# Nanobody changes against a CCR4-Not complex component

The surface covered by the nanobody lay mainly along two helical stretches of the target, a CCR4-Not complex component Not N-terminal domain-containing protein from Bilateria. It mixed hydrophobic side chains with acidic residues and lysines.

Target sequence: MAASRKLQGEIDRCLKKVTEGVETFEDIWKKVHNATNSNQKEKYEADLKKEIKKLQRLRDQIKSWIASGEIKDKSTLLDNRKLIETVSDNNSLFITLAF

Starting nanobody (VHH) sequence: DVQLVESGGGLVQPGGSLRLSCAASGFTSNLKSMGWFRQAPGKEREFIGAIFIYLGVPWYAYSEKGRFTISRDNSKNTLYLQMNSLRPEDTAVYYCAASTRGGGGGDGYQYWGQGTLVTVSS

All structures were predicted, and shifts in binding were judged by a computational model rather than measured. Residue numbers run sequentially along each chain and follow no antibody scheme.

At the start, the binder's CDR2 spanned both stretches, while CDR1 and CDR3 met the target around its Glu23. The binder's framework residues Tyr60 and Tyr62 lay along target Leu78, Asp79 and Lys82. Each candidate was a single change, chosen by a script, to the working design, meaning the best design up to that point.

## Y54R

Binder Tyr54, in CDR2, rested against target Lys30 and was replaced with arginine. Predicted affinity decreased sharply, and the starting sequence remained the working design.

The model could not place this candidate reliably, so there were no new contacts to read. A positive charge beside the target's lysine may have been unfavorable, as may the loss of the aromatic ring.

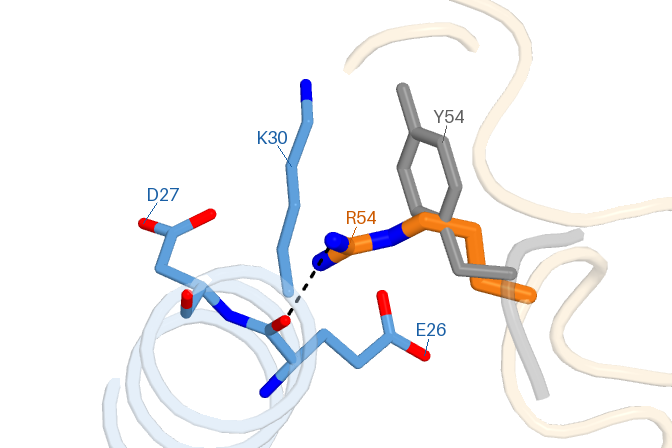
Y54R near target Glu26, Asp27 and Lys30, with the old side chain in gray, the new one in orange and target residues in blue. Here and below, any dashes link polar atoms that lie close in one sampled model; the text goes by what most predictions agree on, which may be fewer bonds.

## Y54E

The same tyrosine beside target Lys30 was changed to glutamate. By the model, this candidate was far less likely to bind, and it was set aside.

Again no dependable complex emerged, although glutamate could in principle pair with lysine. Since both charges fared badly, the simpler inference was that the position needed the tyrosine's broad ring, which can lie against the hydrocarbon part of a lysine side chain.

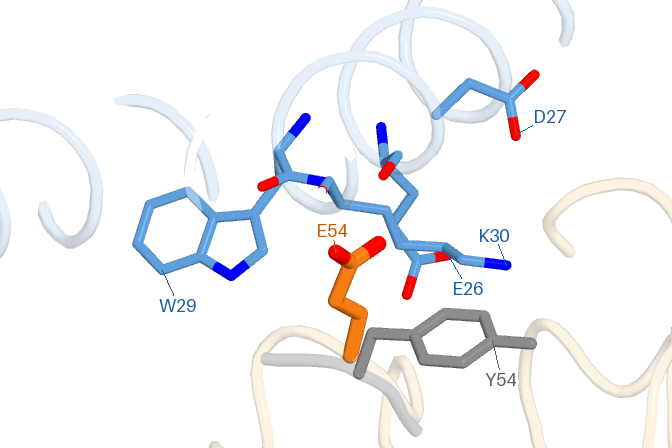
Y54E laid onto the earlier design's pose, near target Glu26, Asp27, Trp29 and Lys30.

## G105S

In the binder's CDR3, Gly105 only grazed target Asp79 before it was changed to serine. Predicted affinity increased, and the candidate became the working design.

Ser105 sat against target Asp79. Elsewhere, binder Tyr54 gained contact with target Glu26, and binder Trp59 lost contact with target Lys82. A small polar side chain plausibly filled a gap beside the aspartate, and replacing glycine may also have steadied a flexible loop.

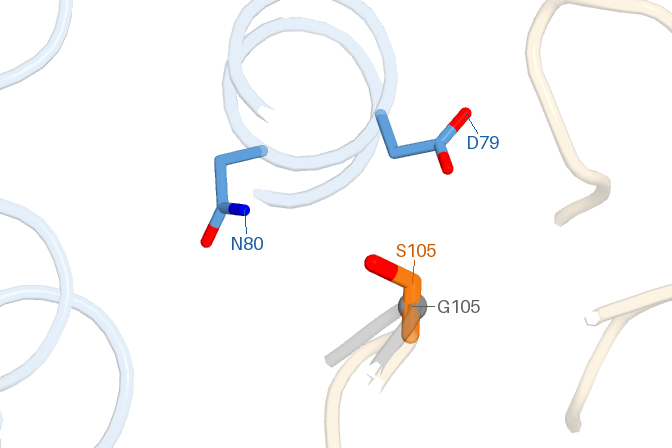
G105S beside target Asp79 and Asn80.

## W59L

Leucine replaced binder Trp59, a CDR2 residue lying across target Leu83 and Thr86. The result was a large decrease in predicted affinity, so tryptophan stayed.

The model found no convincing way to seat the candidate. Leucine is hydrophobic too, but it probably could not cover this part of the helix as the wide, flat indole ring had.

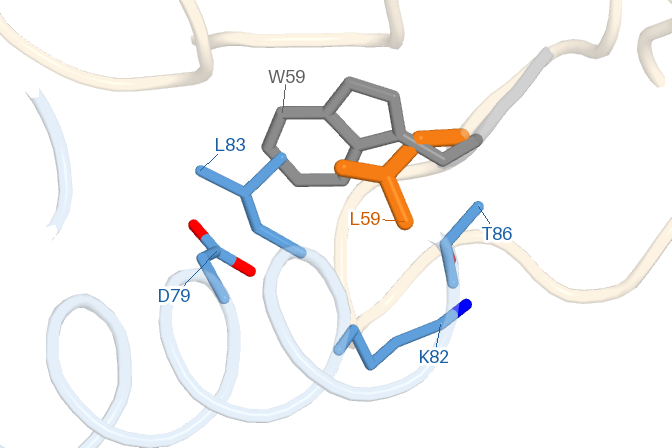
W59L superimposed on the earlier design's pose, with target Asp79, Lys82, Leu83 and Thr86.

## K32S

Binder Lys32, in CDR1, formed salt bridges with target Glu23 and Asp27 at this stage and was changed to serine. The model rated the candidate less likely to bind, and it was not kept.

Ser32 made a hydrogen bond to target Glu26, while binder Tyr54 lost its contact with that residue. The neutral hydrogen bond apparently did not make up for the charge pairing given up on this acidic patch.

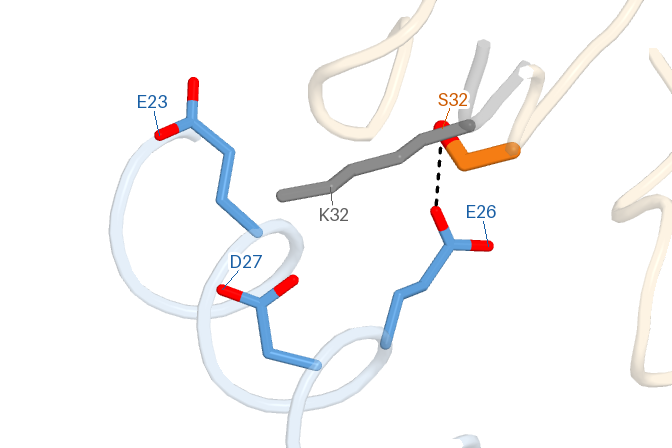
K32S with target Glu23, Glu26 and Asp27.

## F52L

Phe52 in the binder's CDR2 touched target Val22, Glu26, Leu83 and Val87, bridging the helices. With leucine in its place, the nanobody was more likely to bind, by the model. F52L joined G105S in the working design.

Of those target partners, Leu52 retained only Glu26 and Leu83. Binder Tyr54, however, gained a backbone hydrogen bond with target Trp29, and binder Trp59 reached target Asp79, while binder Val57 left target Asn90. The smaller hydrophobic residue may have let its neighbors settle more favorably.

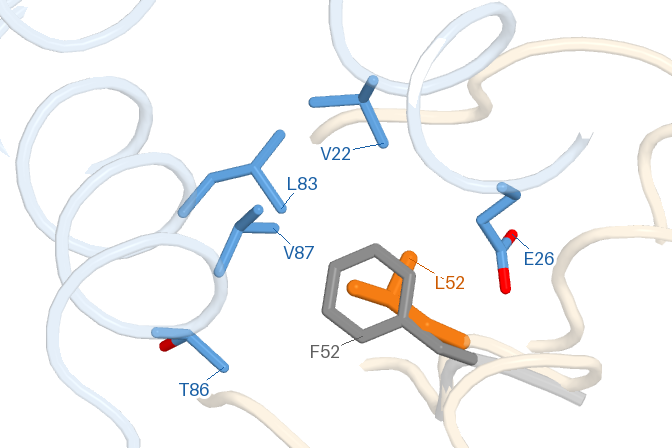
F52L among target Val22, Glu26, Leu83, Thr86 and Val87.

## G104F

Binder Gly104, in CDR3, made only glancing contact with target Leu83 and was replaced with phenylalanine. Predicted affinity decreased, and glycine was retained.

The ring lay against target Asp79, Asn80 and Leu83, but binder Ser105 lost its contact with that aspartate. The added bulk seemed to come at its neighbor's expense, and the loop may also have needed glycine's backbone freedom here.

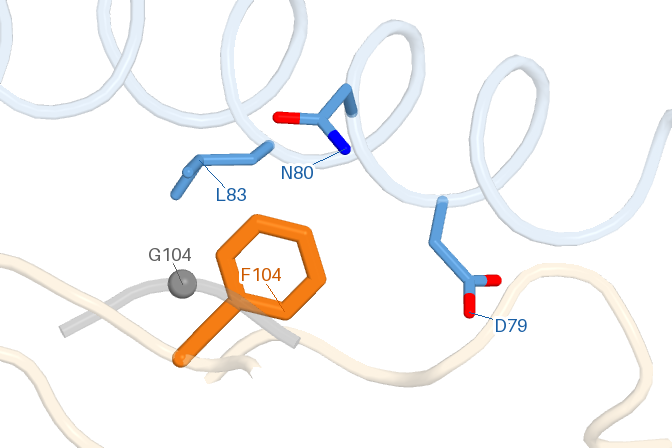
G104F beside target Asp79, Asn80 and Leu83.

## P58H

Histidine replaced binder Pro58, a CDR2 residue that scarcely reached target Thr86. Predicted affinity was essentially unchanged, and the working design kept proline.

His58 was just as marginal to the interface, brushing the same threonine. The position probably lay too far out for this swap to matter.

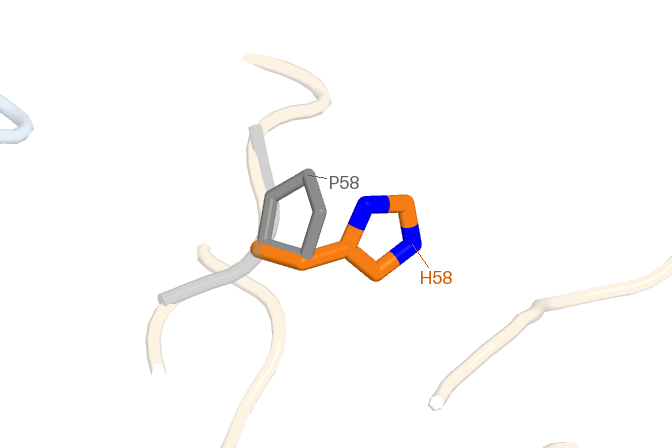
P58H, with no target residue close enough to be drawn.

## L55R

Binder Leu55, in CDR2, nestled against target Phe25 and Trp29 and made a backbone hydrogen bond with target Glu26. Changing it to arginine made the nanobody far less likely to bind, by the model, and the change was dropped.

No trustworthy placement was obtained. The likely difficulty was that a long, charged side chain suited this aromatic patch less well than a compact hydrophobic one, since burying a charge means stripping away its water.

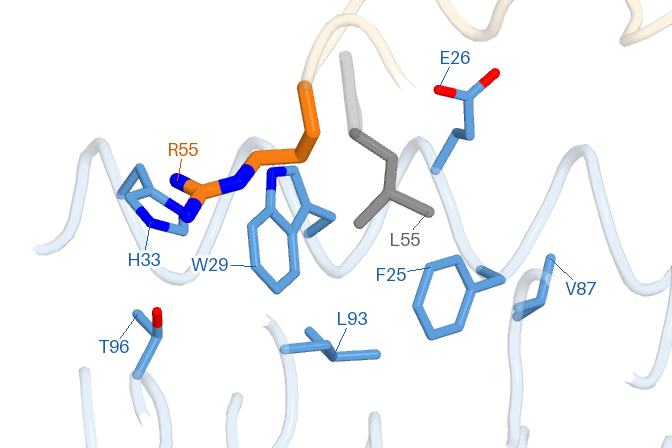
L55R laid onto the earlier design's pose, near target residues including Phe25, Glu26, Trp29 and Leu93.

## G102A

Gly102 in the binder's CDR3 lay just within reach of target Thr19, Val22 and Glu23, and was changed to alanine. An increase in predicted affinity followed, and G102A was carried forward with F52L and G105S.

Ala102 fitted against target Val22 and Glu23, with a backbone hydrogen bond to the latter. Binder Leu52, Tyr54 and Arg101 gained contact with target Val22, Trp29 and Thr19, respectively. In exchange, binder Lys32 lost its salt bridges and binder Leu52 left target Glu26. The methyl group probably filled a small space and tightened the local fit enough to outweigh those losses.

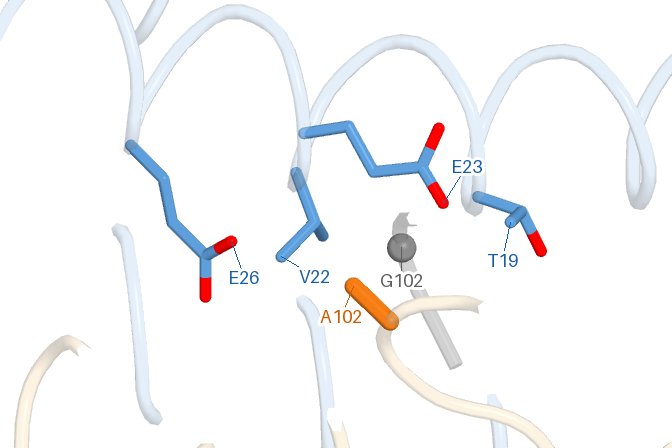
G102A with target Thr19, Val22, Glu23 and Glu26.

## L55Y

Binder Leu55, now touching target Phe25, Glu26, Trp29 and Leu93, was changed to tyrosine. Predicted affinity decreased steeply, so leucine remained.

Tyr55 still met target Phe25 and Trp29, made a backbone hydrogen bond with target Glu26, and hydrogen-bonded to the backbone of target Asn91. But it no longer touched target Leu93, the nanobody shifted, and binder Arg101 came away from target Thr19. Together with L55R, this suggested a site fitted to leucine, with little room for longer, more polar residues.

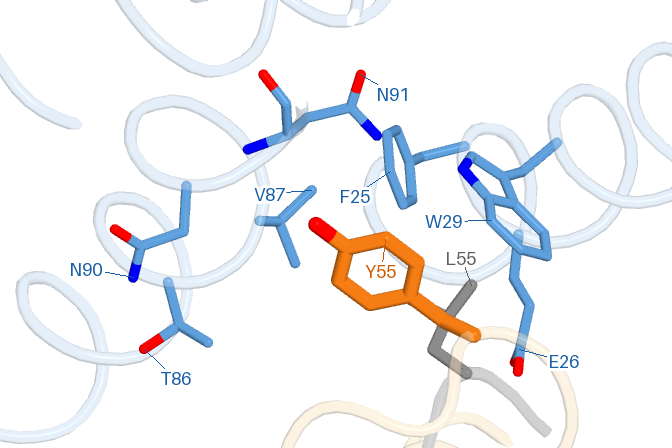
L55Y near target residues including Phe25, Glu26, Trp29 and Asn91.

## A102K

Lysine replaced binder Ala102, which sat against target Val22 and Glu23 and made a backbone hydrogen bond to that glutamate. The model judged the candidate much less likely to bind, and it was discarded.

Despite the acidic residues nearby, Lys102 found no stable partner. Binder Arg101 switched its salt bridge from target Glu23 to Asp27 and left target Thr19. Binder Leu55 lost target Leu93, although binder Tyr62 gained target Lys82. The lysine was probably too long for the space that had held a methyl group.

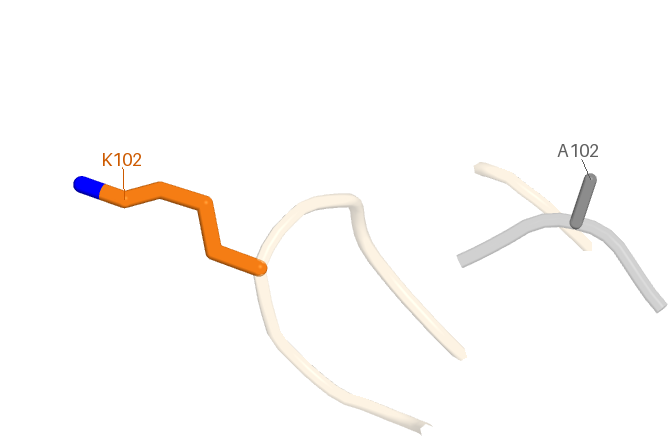
A102K with the old binder laid onto the new pose and no target residue near enough to be drawn.

## A102Y

The same alanine, against target Val22 and Glu23, was next changed to tyrosine. Predicted affinity decreased greatly, leaving the working design as it was.

Tyr102 touched target Val22, Glu23 and Glu26 and hydrogen-bonded to Glu26, but the backbone bond to target Glu23 was gone. Binder Lys32 left target Glu23 for a salt bridge with Glu26, while binder Leu52 and Leu55 lost target Val22 and Glu26, respectively. As with lysine, a large residue here appeared to disturb the surrounding fit.

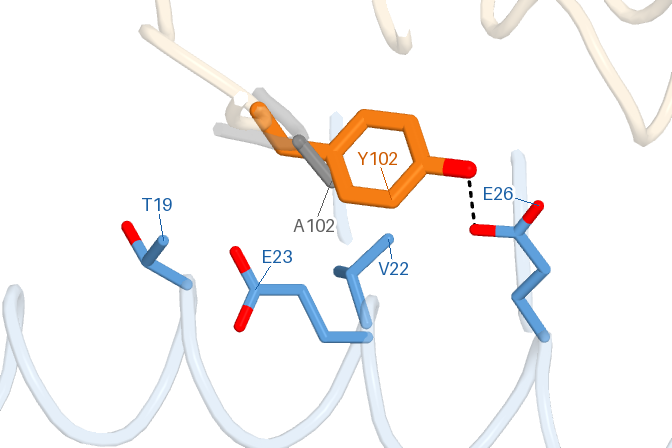
A102Y beside target Thr19, Val22, Glu23 and Glu26.

## V57T

Binder Val57, in CDR2, leaned on target Leu93 and was replaced with threonine, which has a similar shape. This candidate was less likely to bind, by the model, and valine was kept.

Thr57 only skimmed target Thr86 and Leu93. Binder Leu52 also parted from target Leu83, and binder Leu55 from target Leu93. Exchanging a methyl for a hydroxyl likely loosened a shared hydrophobic cluster.

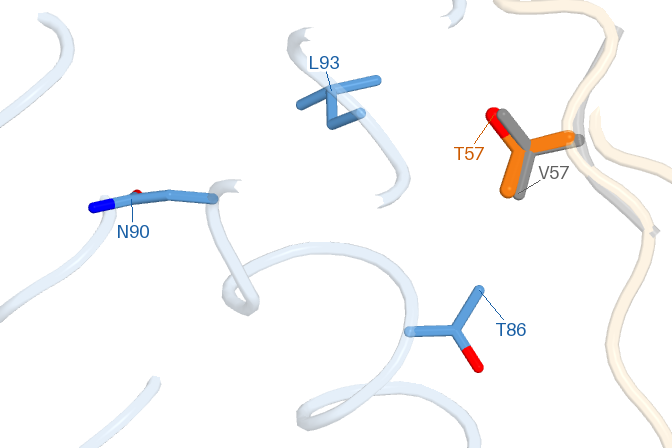
V57T near target Thr86, Asn90 and Leu93.

## R101N

Arg101 in the binder's CDR3 lay along target Thr19 and Glu23, forming a salt bridge with the glutamate. Changing it to asparagine decreased predicted affinity, and the change was not adopted.

Asn101 hardly reached target Glu23. Binder Lys32 and Ala102 also stopped packing against that residue, and binder Leu52 lost target Leu83. Arginine's reach and positive charge both plausibly helped hold this edge of the interface.

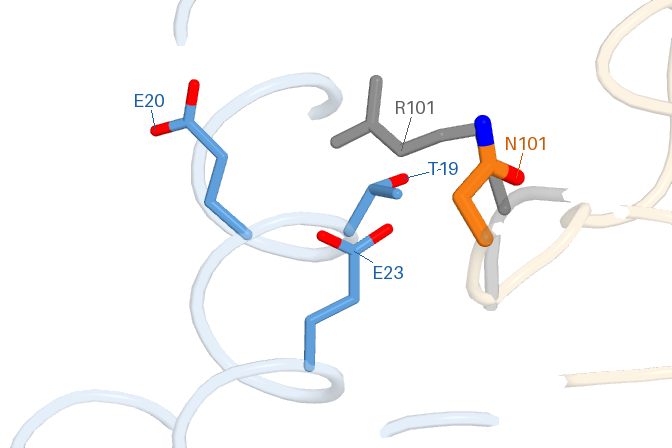
R101N with target Thr19, Glu20 and Glu23.

## K32N

Binder Lys32, which by now rested on target Glu23 without a salt bridge, was changed to asparagine. The model found the candidate about as likely to bind as the working design, which kept its lysine.

Asn32 hydrogen-bonded to target Glu26, while binder Leu52 and Tyr54 lost packing with target Leu83 and Trp29, respectively. The contrast with K32S may have arisen because there were no longer salt bridges to lose. However, both the replacement and the background differed, so the cause was not isolated.

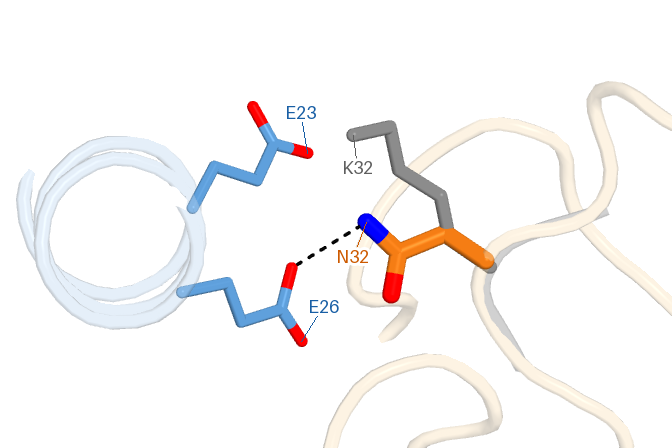
K32N beside target Glu23 and Glu26.

## L52Y

Tyrosine replaced binder Leu52, which sat between target Val22 and Leu83. Predicted affinity decreased by a wide margin, and leucine stayed.

Tyr52 kept the same partners. Binder Lys32 regained its salt bridges, and binder Tyr54 gained a backbone hydrogen bond with target Glu26. Meanwhile, binder Leu55, Arg101 and Ala102 lost target Leu93, Thr19 and Val22, respectively. These mixed shifts did not readily explain so large a drop. In line with F52L, a ring may have crowded the site, with the hydroxyl adding a cost in hydrophobic surroundings.

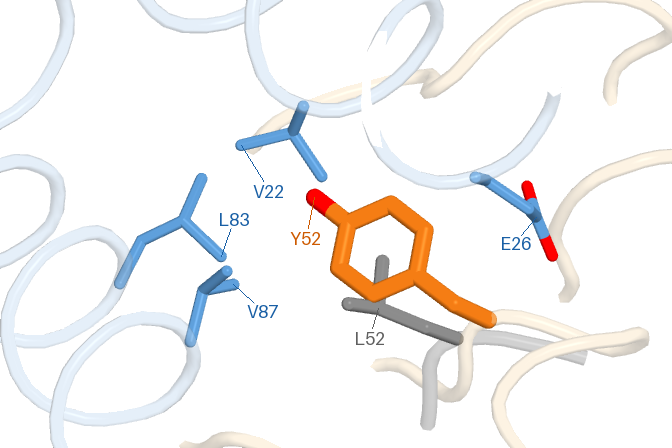
L52Y among target Val22, Glu26, Leu83 and Val87.

## F52L, G102A and G105S together

The best design carried F52L, G102A and G105S. By the model, it was far more likely to bind than the starting nanobody, and its interface was predicted with confidence.

Final sequence: DVQLVESGGGLVQPGGSLRLSCAASGFTSNLKSMGWFRQAPGKEREFIGAILIYLGVPWYAYSEKGRFTISRDNSKNTLYLQMNSLRPEDTAVYYCAASTRAGGSGDGYQYWGQGTLVTVSS

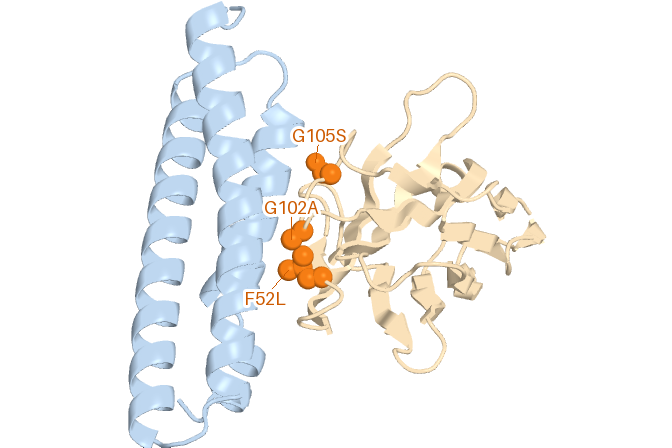
The whole final complex, with the target in pale blue, the binder in pale orange and the side chains that differ from the start as orange spheres.

## What the predictions favored for this target

The predictions favored a hydrophobic CDR2 core with closely matched side-chain sizes. Leucine suited binder position 52, against target Val22 and Leu83, and position 55, against target Phe25, Trp29 and Leu93, with binder Val57 alongside. Broad aromatic residues were preferred at binder position 54, over target Glu26, Trp29 and Lys30, and at position 59, over target Asp79, Leu83 and Thr86.

In CDR3, the model favored small additions: alanine at 102 against target Val22 and Glu23, and serine at 105, which hydrogen-bonded to target Asp79 in the final complex. It also preferred the long, positive Arg101 for pairing with target Glu23. Binder position 58 tolerated histidine, and position 32 tolerated asparagine in the final background.

The predictions argued against charges at binder positions 54 and 55, tyrosine at 52 or 55, a polar residue at 57, a smaller side chain at 59, and bulk at 102 or 104. Overall, they favored side chains that fitted the available space and let their neighbors stay seated, even over larger ones that touched more of the target.